Substitutions in a minibinder against an SgcJ/EcaC family oxidoreductase

The surface covered by this 63-residue helical minibinder combines helices, strands and loops, with nonpolar side chains lying among charged ones. It belongs to an SgcJ/EcaC family oxidoreductase from Streptomyces antibioticus. All structures and binding effects here are computed, not measured, and may be mistaken.

Target sequence: MNIDTADIKAIEAIVATAERTQRAKDAEGFLALFHPDALWTTAHGKVLIGFDAIAEFTRTVLPAANWDGDVTYEAIHIEFLRPDVAAVKIRQIYHATEGDSEGSPLYVMTKQADGTWLLHAGQNTEVRV

Starting binder: SNEEMYRIELGKLDDLIELLKENGFDELARVVEKSRKIVIKLKDEGKFPEVKREVNRVFAKLL

Folding the sequences together gives this model.
Amino acid sequence: MNIDTADIKAIEAIVATAERTQRAKDAEGFLALFHPDALWTTAHGKVLIGFDAIAEFTRTVLPAANWDGDVTYEAIHIEFLRPDVAAVKIRQIYHATEGDSEGSPLYVMTKQADGTWLLHAGQNTEVRV
Amino acid sequence: SNEEMYRIELGKLDDLIELLKENGFDELARVVEKSRKIVIKLKDEGKFPEVKREVNRVFAKLL
Repeated sequence: MNIDTADIKAIEAIVATAERTQRAKDAEGFLALFHPDALWTTAHGKVLIGFDAIAEFTRTVLPAANWDGDVTYEAIHIEFLRPDVAAVKIRQIYHATEGDSEGSPLYVMTKQADGTWLLHAGQNTEVRV
Repeated sequence: SNEEMYRIELGKLDDLIELLKENGFDELARVVEKSRKIVIKLKDEGKFPEVKREVNRVFAKLL
């Protein structure tokens, strides 16, 4: 399989946009990343199937997120399962005055016919130690 | 004051619980209510850093 540098950059840009929109509590910016048939599970175990469910929940909770801190996302591994399907492991750190929280989500991204990449699945996982 | 600091953190959880209930996310509201009980226990033990950390964890992991 030939790995296209442009695809790696597009995937990294999605991770960077997810970080930026979460940091800004920007629901519409985050939602713009999603495939219409996306599957999502939050770190609290909330299962969201399809864009409409993801959007309703995100629009409710993200603007109202009330944590004092910053968040960083790092794409620690990108695995192309097919030329147009990538599994991405992400390290999330929610930086806070009284202690950090860490997530280790798996994102699945798919390349569309027009060459754009979308967030097709996400399974967030809390790191507890 | 310490009492004010705890009140602010509990208020954040109460606002989230109400928001979730108002928008039909009752099951997640019950999950947050369990976290609120943990926060009360930590508050009663005088562990403010742990209270803050638990509240931040709840909000950080909504998505």

Each trial alters the incumbent, the best binder so far, and substitutions carry forward only where stated.

1. Problem: In helix 3, binder Arg53 hydrogen-bonds to the target's Glu98 backbone, and binder Arg57 forms a salt bridge with target Glu126. What does R53Y+R57T do? Solution: Predicted affinity falls sharply. The binder shifts, its Tyr53 only grazes target Asn66, and its Thr57 has no steady partner. Losing both polar links together may unseat the helix.

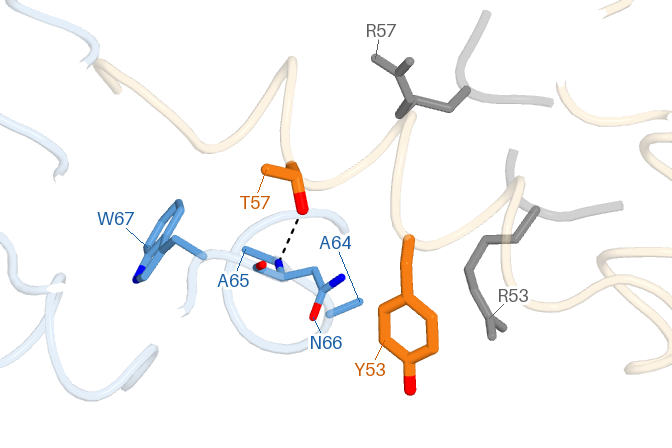
R53Y+R57T near target Ala64 to Trp67, with the old binder laid onto the new pose, old side chains gray, new ones orange and target residues blue. Here and below, any dashes link polar atoms that lie close in one sampled model; some don't hold up in repeat predictions, and the text doesn't count them.

2. Problem: The binder's loop residue Phe25 rests against target Lys46, Glu56, Phe57 and Thr60, and its terminal Leu63 against target Phe57, Thr58, Val61 and Leu62. How does F25Q+L63Q fare? Solution: It is far inferior by the score. The glutamines hydrogen-bond to target Lys46 and Gln22, respectively, which apparently cannot repay the lost nonpolar packing. Their separate effects are unresolved.

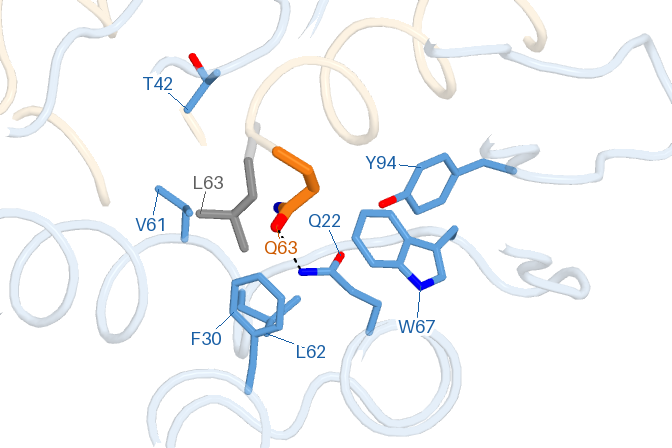
L63Q with target Gln22, Trp67 and Tyr94.

3. Problem: In helix 3, binder Phe59 lies against target Ala65, Asn66 and Trp67, and binder Ala60 against target Tyr94. What follows from F59G+A60M? Solution: The pair is predicted to destabilize the complex greatly. Methionine still meets target Tyr94, but glycine hardly reaches target Trp67. The missing ring is a plausible cause, though methionine may contribute.

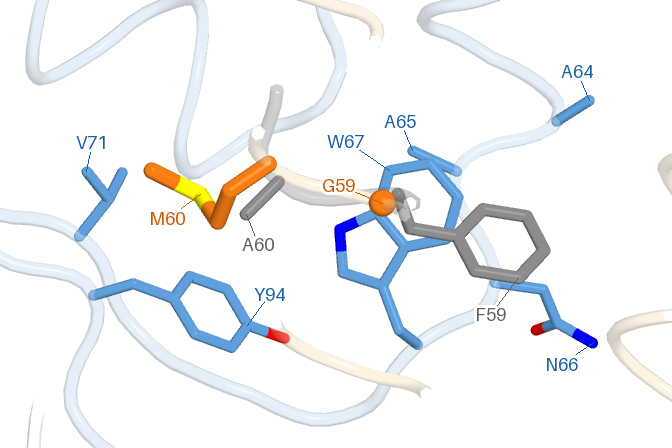
F59G+A60M with target Ala65, Asn66, Trp67 and Tyr94.

4. Problem: Binder Val58, in helix 3, hydrogen-bonds through its backbone to target His44. Does V58L matter? Solution: Predicted affinity decreases. The bond persists and binder Lys61 gains another to target Ser101, so the contacts do not explain the loss.

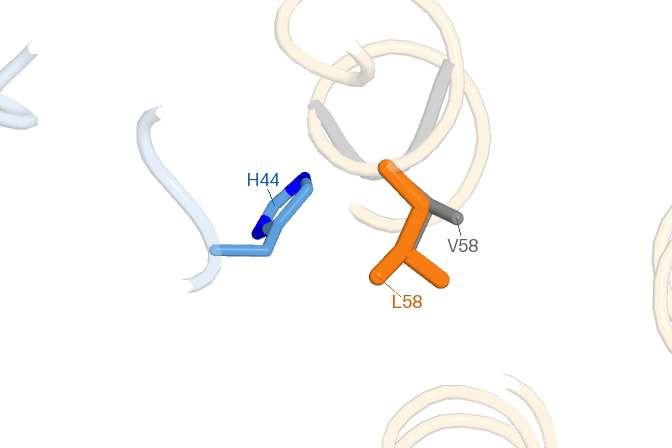
V58L with target His44.

5. Problem: Binder Phe25 covers target Lys46, Glu56, Phe57 and Thr60, while binder Glu27, in helix 2, has no lasting contact. What comes of F25Y+E27D? Solution: Predicted affinity rises, and this becomes the incumbent. Tyrosine keeps most of the ring's packing and hydrogen-bonds to the target's Phe57 backbone, while aspartate forms a salt bridge with target Lys46. Either added link could account for the gain.

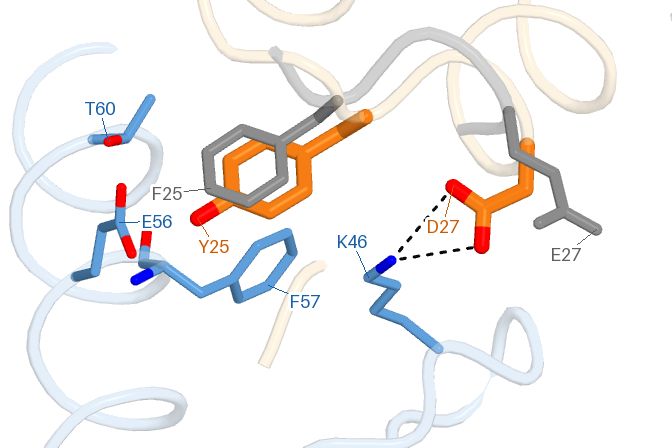
F25Y+E27D with target Lys46, Glu56, Phe57 and Thr60.

6. Problem: Binder Arg57 pairs with target Glu126 but sits near the like charge of target Arg128. What does R57S change? Solution: Predicted affinity stays about level. Serine only brushes target Ser101 and Glu126, so the lost attraction and the relieved repulsion may cancel.

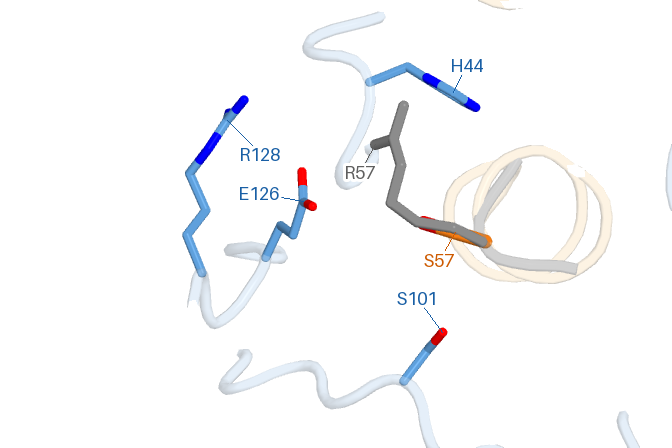
R57S with target Ser101, Glu126 and Arg128.

7. Problem: Binder Tyr25 lies across target Lys46, Phe57 and Thr60. How does Y25D compare? Solution: It is predicted to impair binding. The new aspartate takes over the salt bridge to target Lys46 from binder Asp27. The ring's packing is thus lost, seemingly with no net gain in charge pairing.

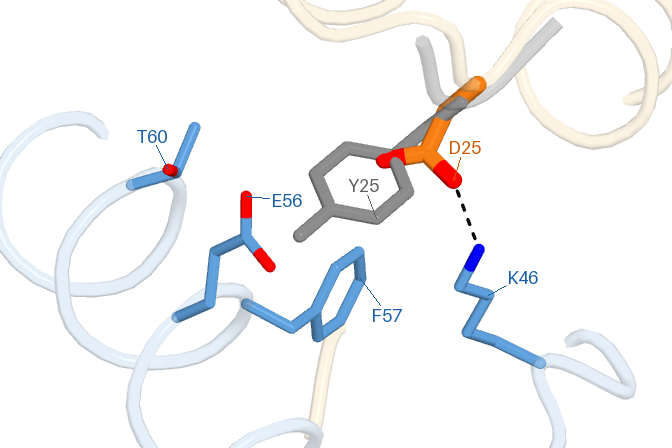
Y25D with target Lys46, Phe57 and Thr60.

8. Problem: Binder Arg57 still pairs with target Glu126. What is the effect of R57Q? Solution: The designs are comparable by the score. Glutamine leans on target Ser101, and the binder gains backbone hydrogen bonds nearby. Again the salt bridge appears dispensable.

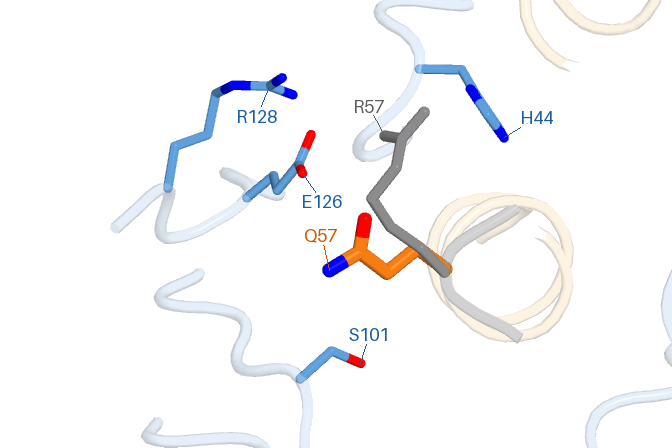
R57Q with target Ser101, Glu126 and Arg128.

9. Problem: Binder Phe59 sits against the target loop from Ala65 to Trp67. What happens with F59D? Solution: Predicted affinity falls steeply. The binder adopts a different pose, with aspartate just grazing target His44. A small charged group probably cannot replace a broad ring against that loop.

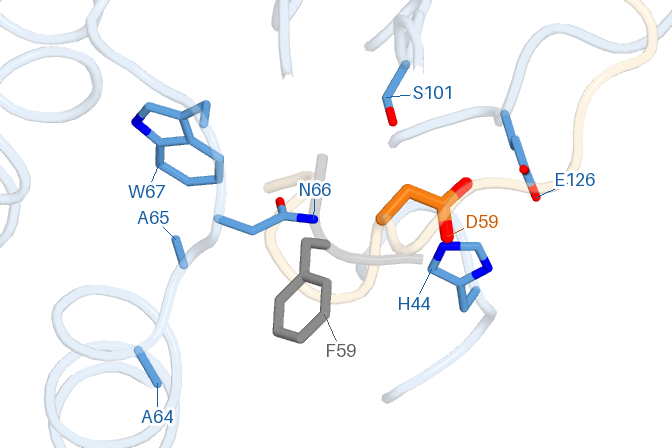
F59D with target His44, Ala65, Asn66 and Trp67.

10. Problem: Binder Arg53 lies along target Glu98 and hydrogen-bonds to its backbone. Does R53M make a difference? Solution: Predicted affinity is essentially unchanged. Methionine keeps the packing without the hydrogen bond, suggesting that the bond adds little.

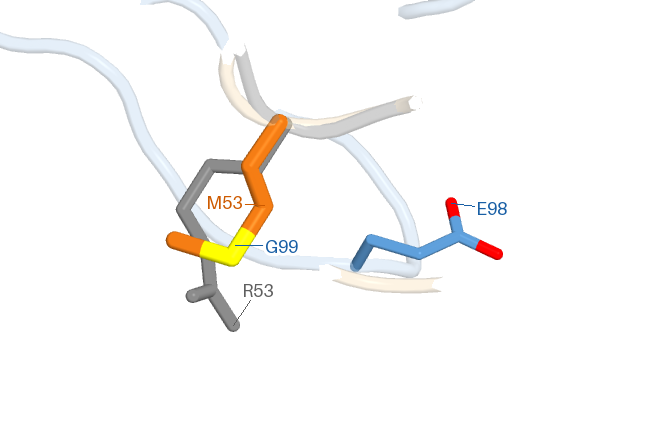
R53M with target Glu98 and Gly99.

11. Problem: Binder Arg53 contacts target Glu98, and binder Lys61, late in helix 3, contacts target Ala43, Ser101 and Glu126. What does R53K+K61G do? Solution: It is predicted to stabilize the complex, and both substitutions are kept. Binder Lys53 only skims the target, while binder Gly61 forms backbone-to-backbone hydrogen bonds with target Ala43 and His44. Removing a side chain may ease that close approach, although neither substitution is tested alone.

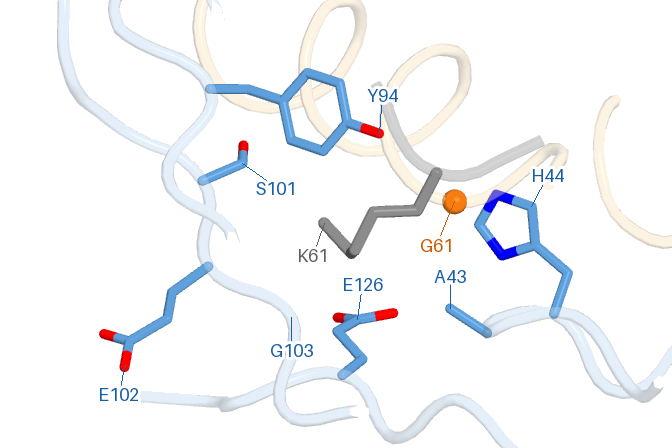
K61G with target Ala43, His44, Ser101 and Glu126.

12. Problem: Binder Lys12, in helix 1, touches target Asn66. How does K12T fare? Solution: It is roughly equal by the score. Threonine touches the same residue, so this contact seems not to need a long, charged side chain.

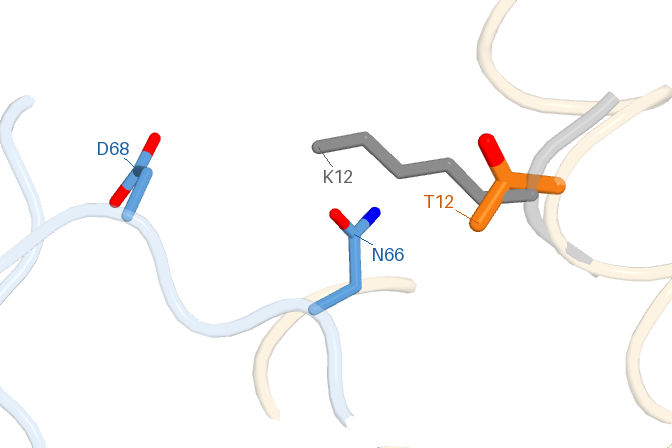
K12T with target Asn66 and Asp68.

13. Problem: Binder Asn23, also in helix 1, rests on target Thr60. What follows from N23L? Solution: Predicted affinity decreases. Leucine keeps that contact, but binder Leu19 and Tyr25 both lose theirs with target Thr60. The leucine may displace its neighbors.

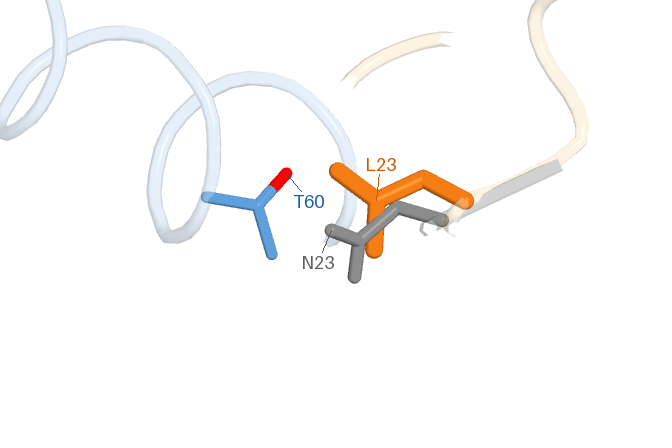
N23L with target Thr60.

14. Problem: Binder Lys53 skims target Glu98 to Ser101, and binder Leu62, ending helix 3, meets target Val61. What comes of K53N+L62S? Solution: The pair is predicted to impair binding. Asparagine hydrogen-bonds to the target's Glu98 backbone, while serine makes only glancing contacts. Since binder position 53 accepts methionine, lost leucine packing seems the likelier cause.

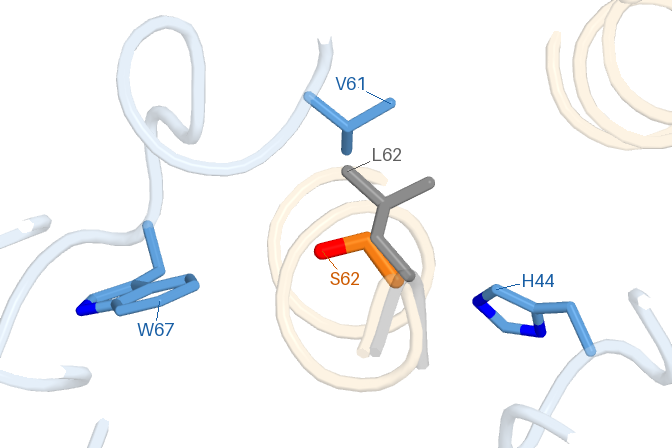
L62S with target His44, Val61 and Trp67.

15. Problem: Binder Asn23 touches target Thr60, and binder Lys52, in helix 3, forms a salt bridge with target Asp68. How does N23V+K52N compare? Solution: It is far inferior by the score. Valine still touches target Thr60, and the new asparagine hydrogen-bonds to target Asp68 and the Glu98 backbone. Neutral bonds may serve this acidic patch less well than a positive charge, but valine could share the blame.

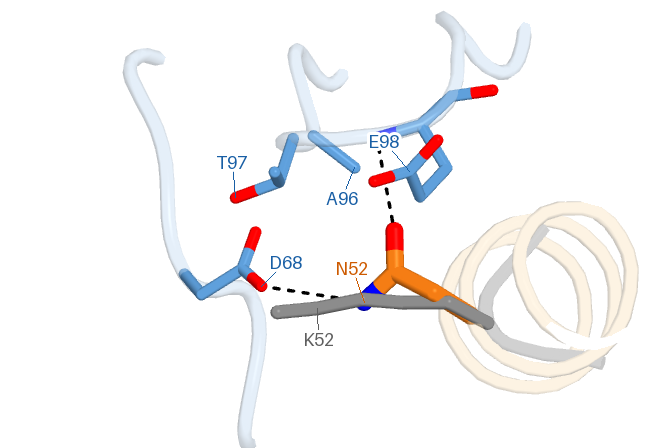
K52N with target Asp68 and Glu98.

16. Problem: Binder Lys12 lies against target Asn66. What does K12Q change? Solution: Predicted affinity holds about steady. Glutamine hydrogen-bonds to that residue, while binder Gly61 loses its bond to target His44, perhaps an even trade.

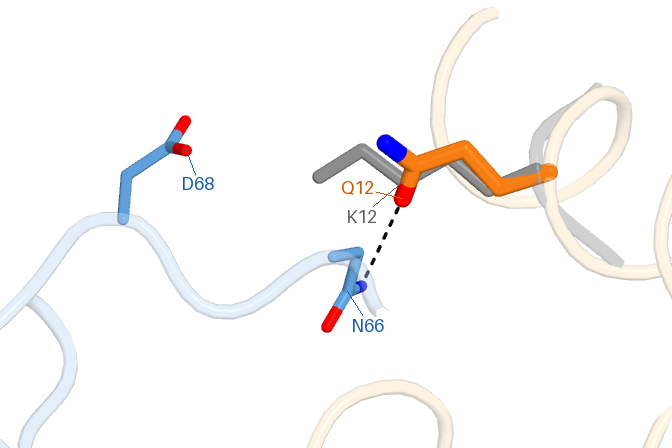
K12Q with target Asn66 and Asp68.

17. Problem: Binder Val58 bonds to target His44, and binder Leu63 bonds to target Trp40 while nestling against target Phe57, Thr58, Val61 and Leu62. What happens with V58M+L63Q? Solution: Predicted affinity scarcely moves. Methionine adds packing against target His44, and binder Gln63 hydrogen-bonds to target Gln22 and, through its backbone, target Asn124. These gains may offset the leucine's lost contacts. The result also hints that F25Q is the costlier substitution in trial 2.

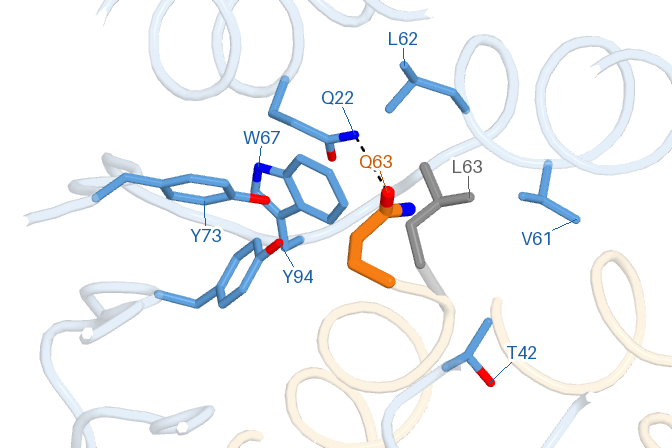
L63Q with target Gln22, Val61 and Leu62.

18. Problem: Binder Leu62 contacts target Val61. What is the effect of L62Y? Solution: It is predicted to destabilize the complex. Tyrosine also reaches target Phe57, but binder Leu63 loses its bond to target Trp40 and its contact with target Thr58. The larger ring probably crowds the binder's terminus.

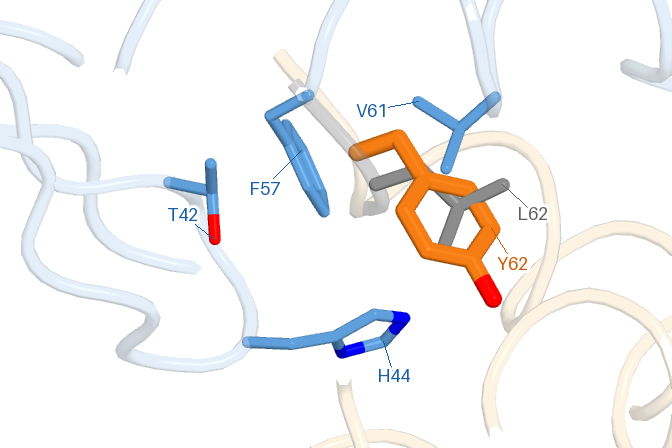
L62Y with target His44, Phe57 and Val61.

19. Problem: Binder Leu28, in helix 2, lies against target His44 and Phe57. How does L28V fare? Solution: Predicted affinity increases, and the substitution is kept. Valine meets target Lys46 and Phe57, binder Asp27 regains packing against target Lys46, and binder Lys12 gains a salt bridge with target Asp68. The smaller side chain may let the binder settle more snugly.

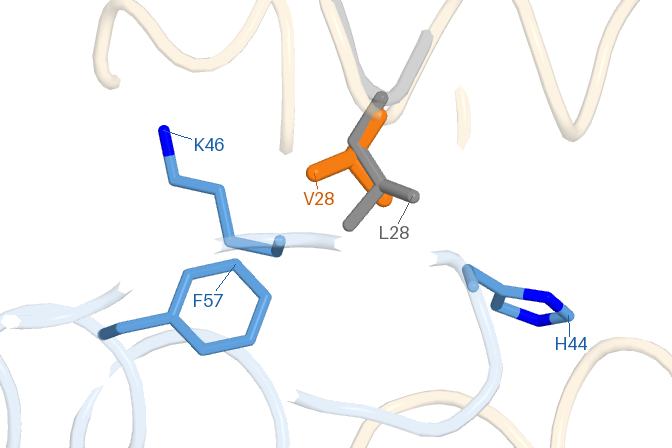
L28V with target His44, Lys46 and Phe57.

The best design overall carries F25Y+E27D+L28V+R53K+K61G. It is far superior to the start by the score, and its interface is predicted with confidence.

Final binder: SNEEMYRIELGKLDDLIELLKENGYDDVARVVEKSRKIVIKLKDEGKFPEVKKEVNRVFAGLL

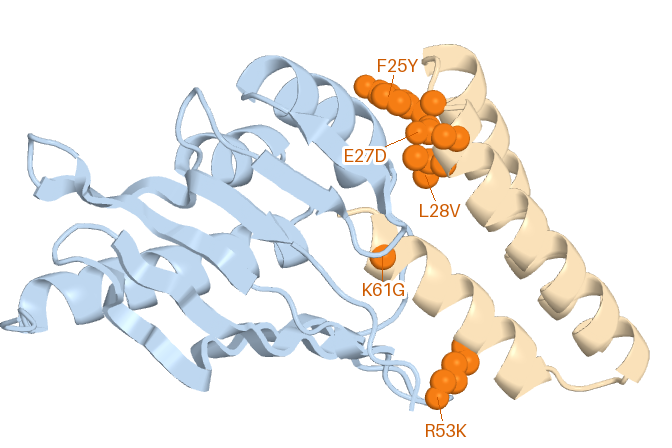
The final complex, with the target pale blue, the binder pale orange and side chains that differ from the start as orange spheres.

The predictions favor an interface carried by binder helix 3 and the region joining helices 1 and 2. In that joining region, they favor tyrosine at binder position 25 against target Phe57 and Thr60, together with aspartate at 27 and a compact valine at 28 beside target Lys46. Along helix 3, they favor an aromatic ring at 59 against target Trp67, leucine at 62, probably a positive charge at 52 facing target Asp68, and probably glycine at 61 against the target backbone. Binder positions 12, 53 and 57 tolerate the single substitutions tried, and leucine at 63 can give way to glutamine when methionine occupies 58.

The predictions argue against aspartate at binder position 25 or 59, leucine at 23 or 58, tyrosine and probably serine at 62, and the combination R53Y+R57T. They repeatedly disfavor a new contact that comes at the expense of a neighbor's.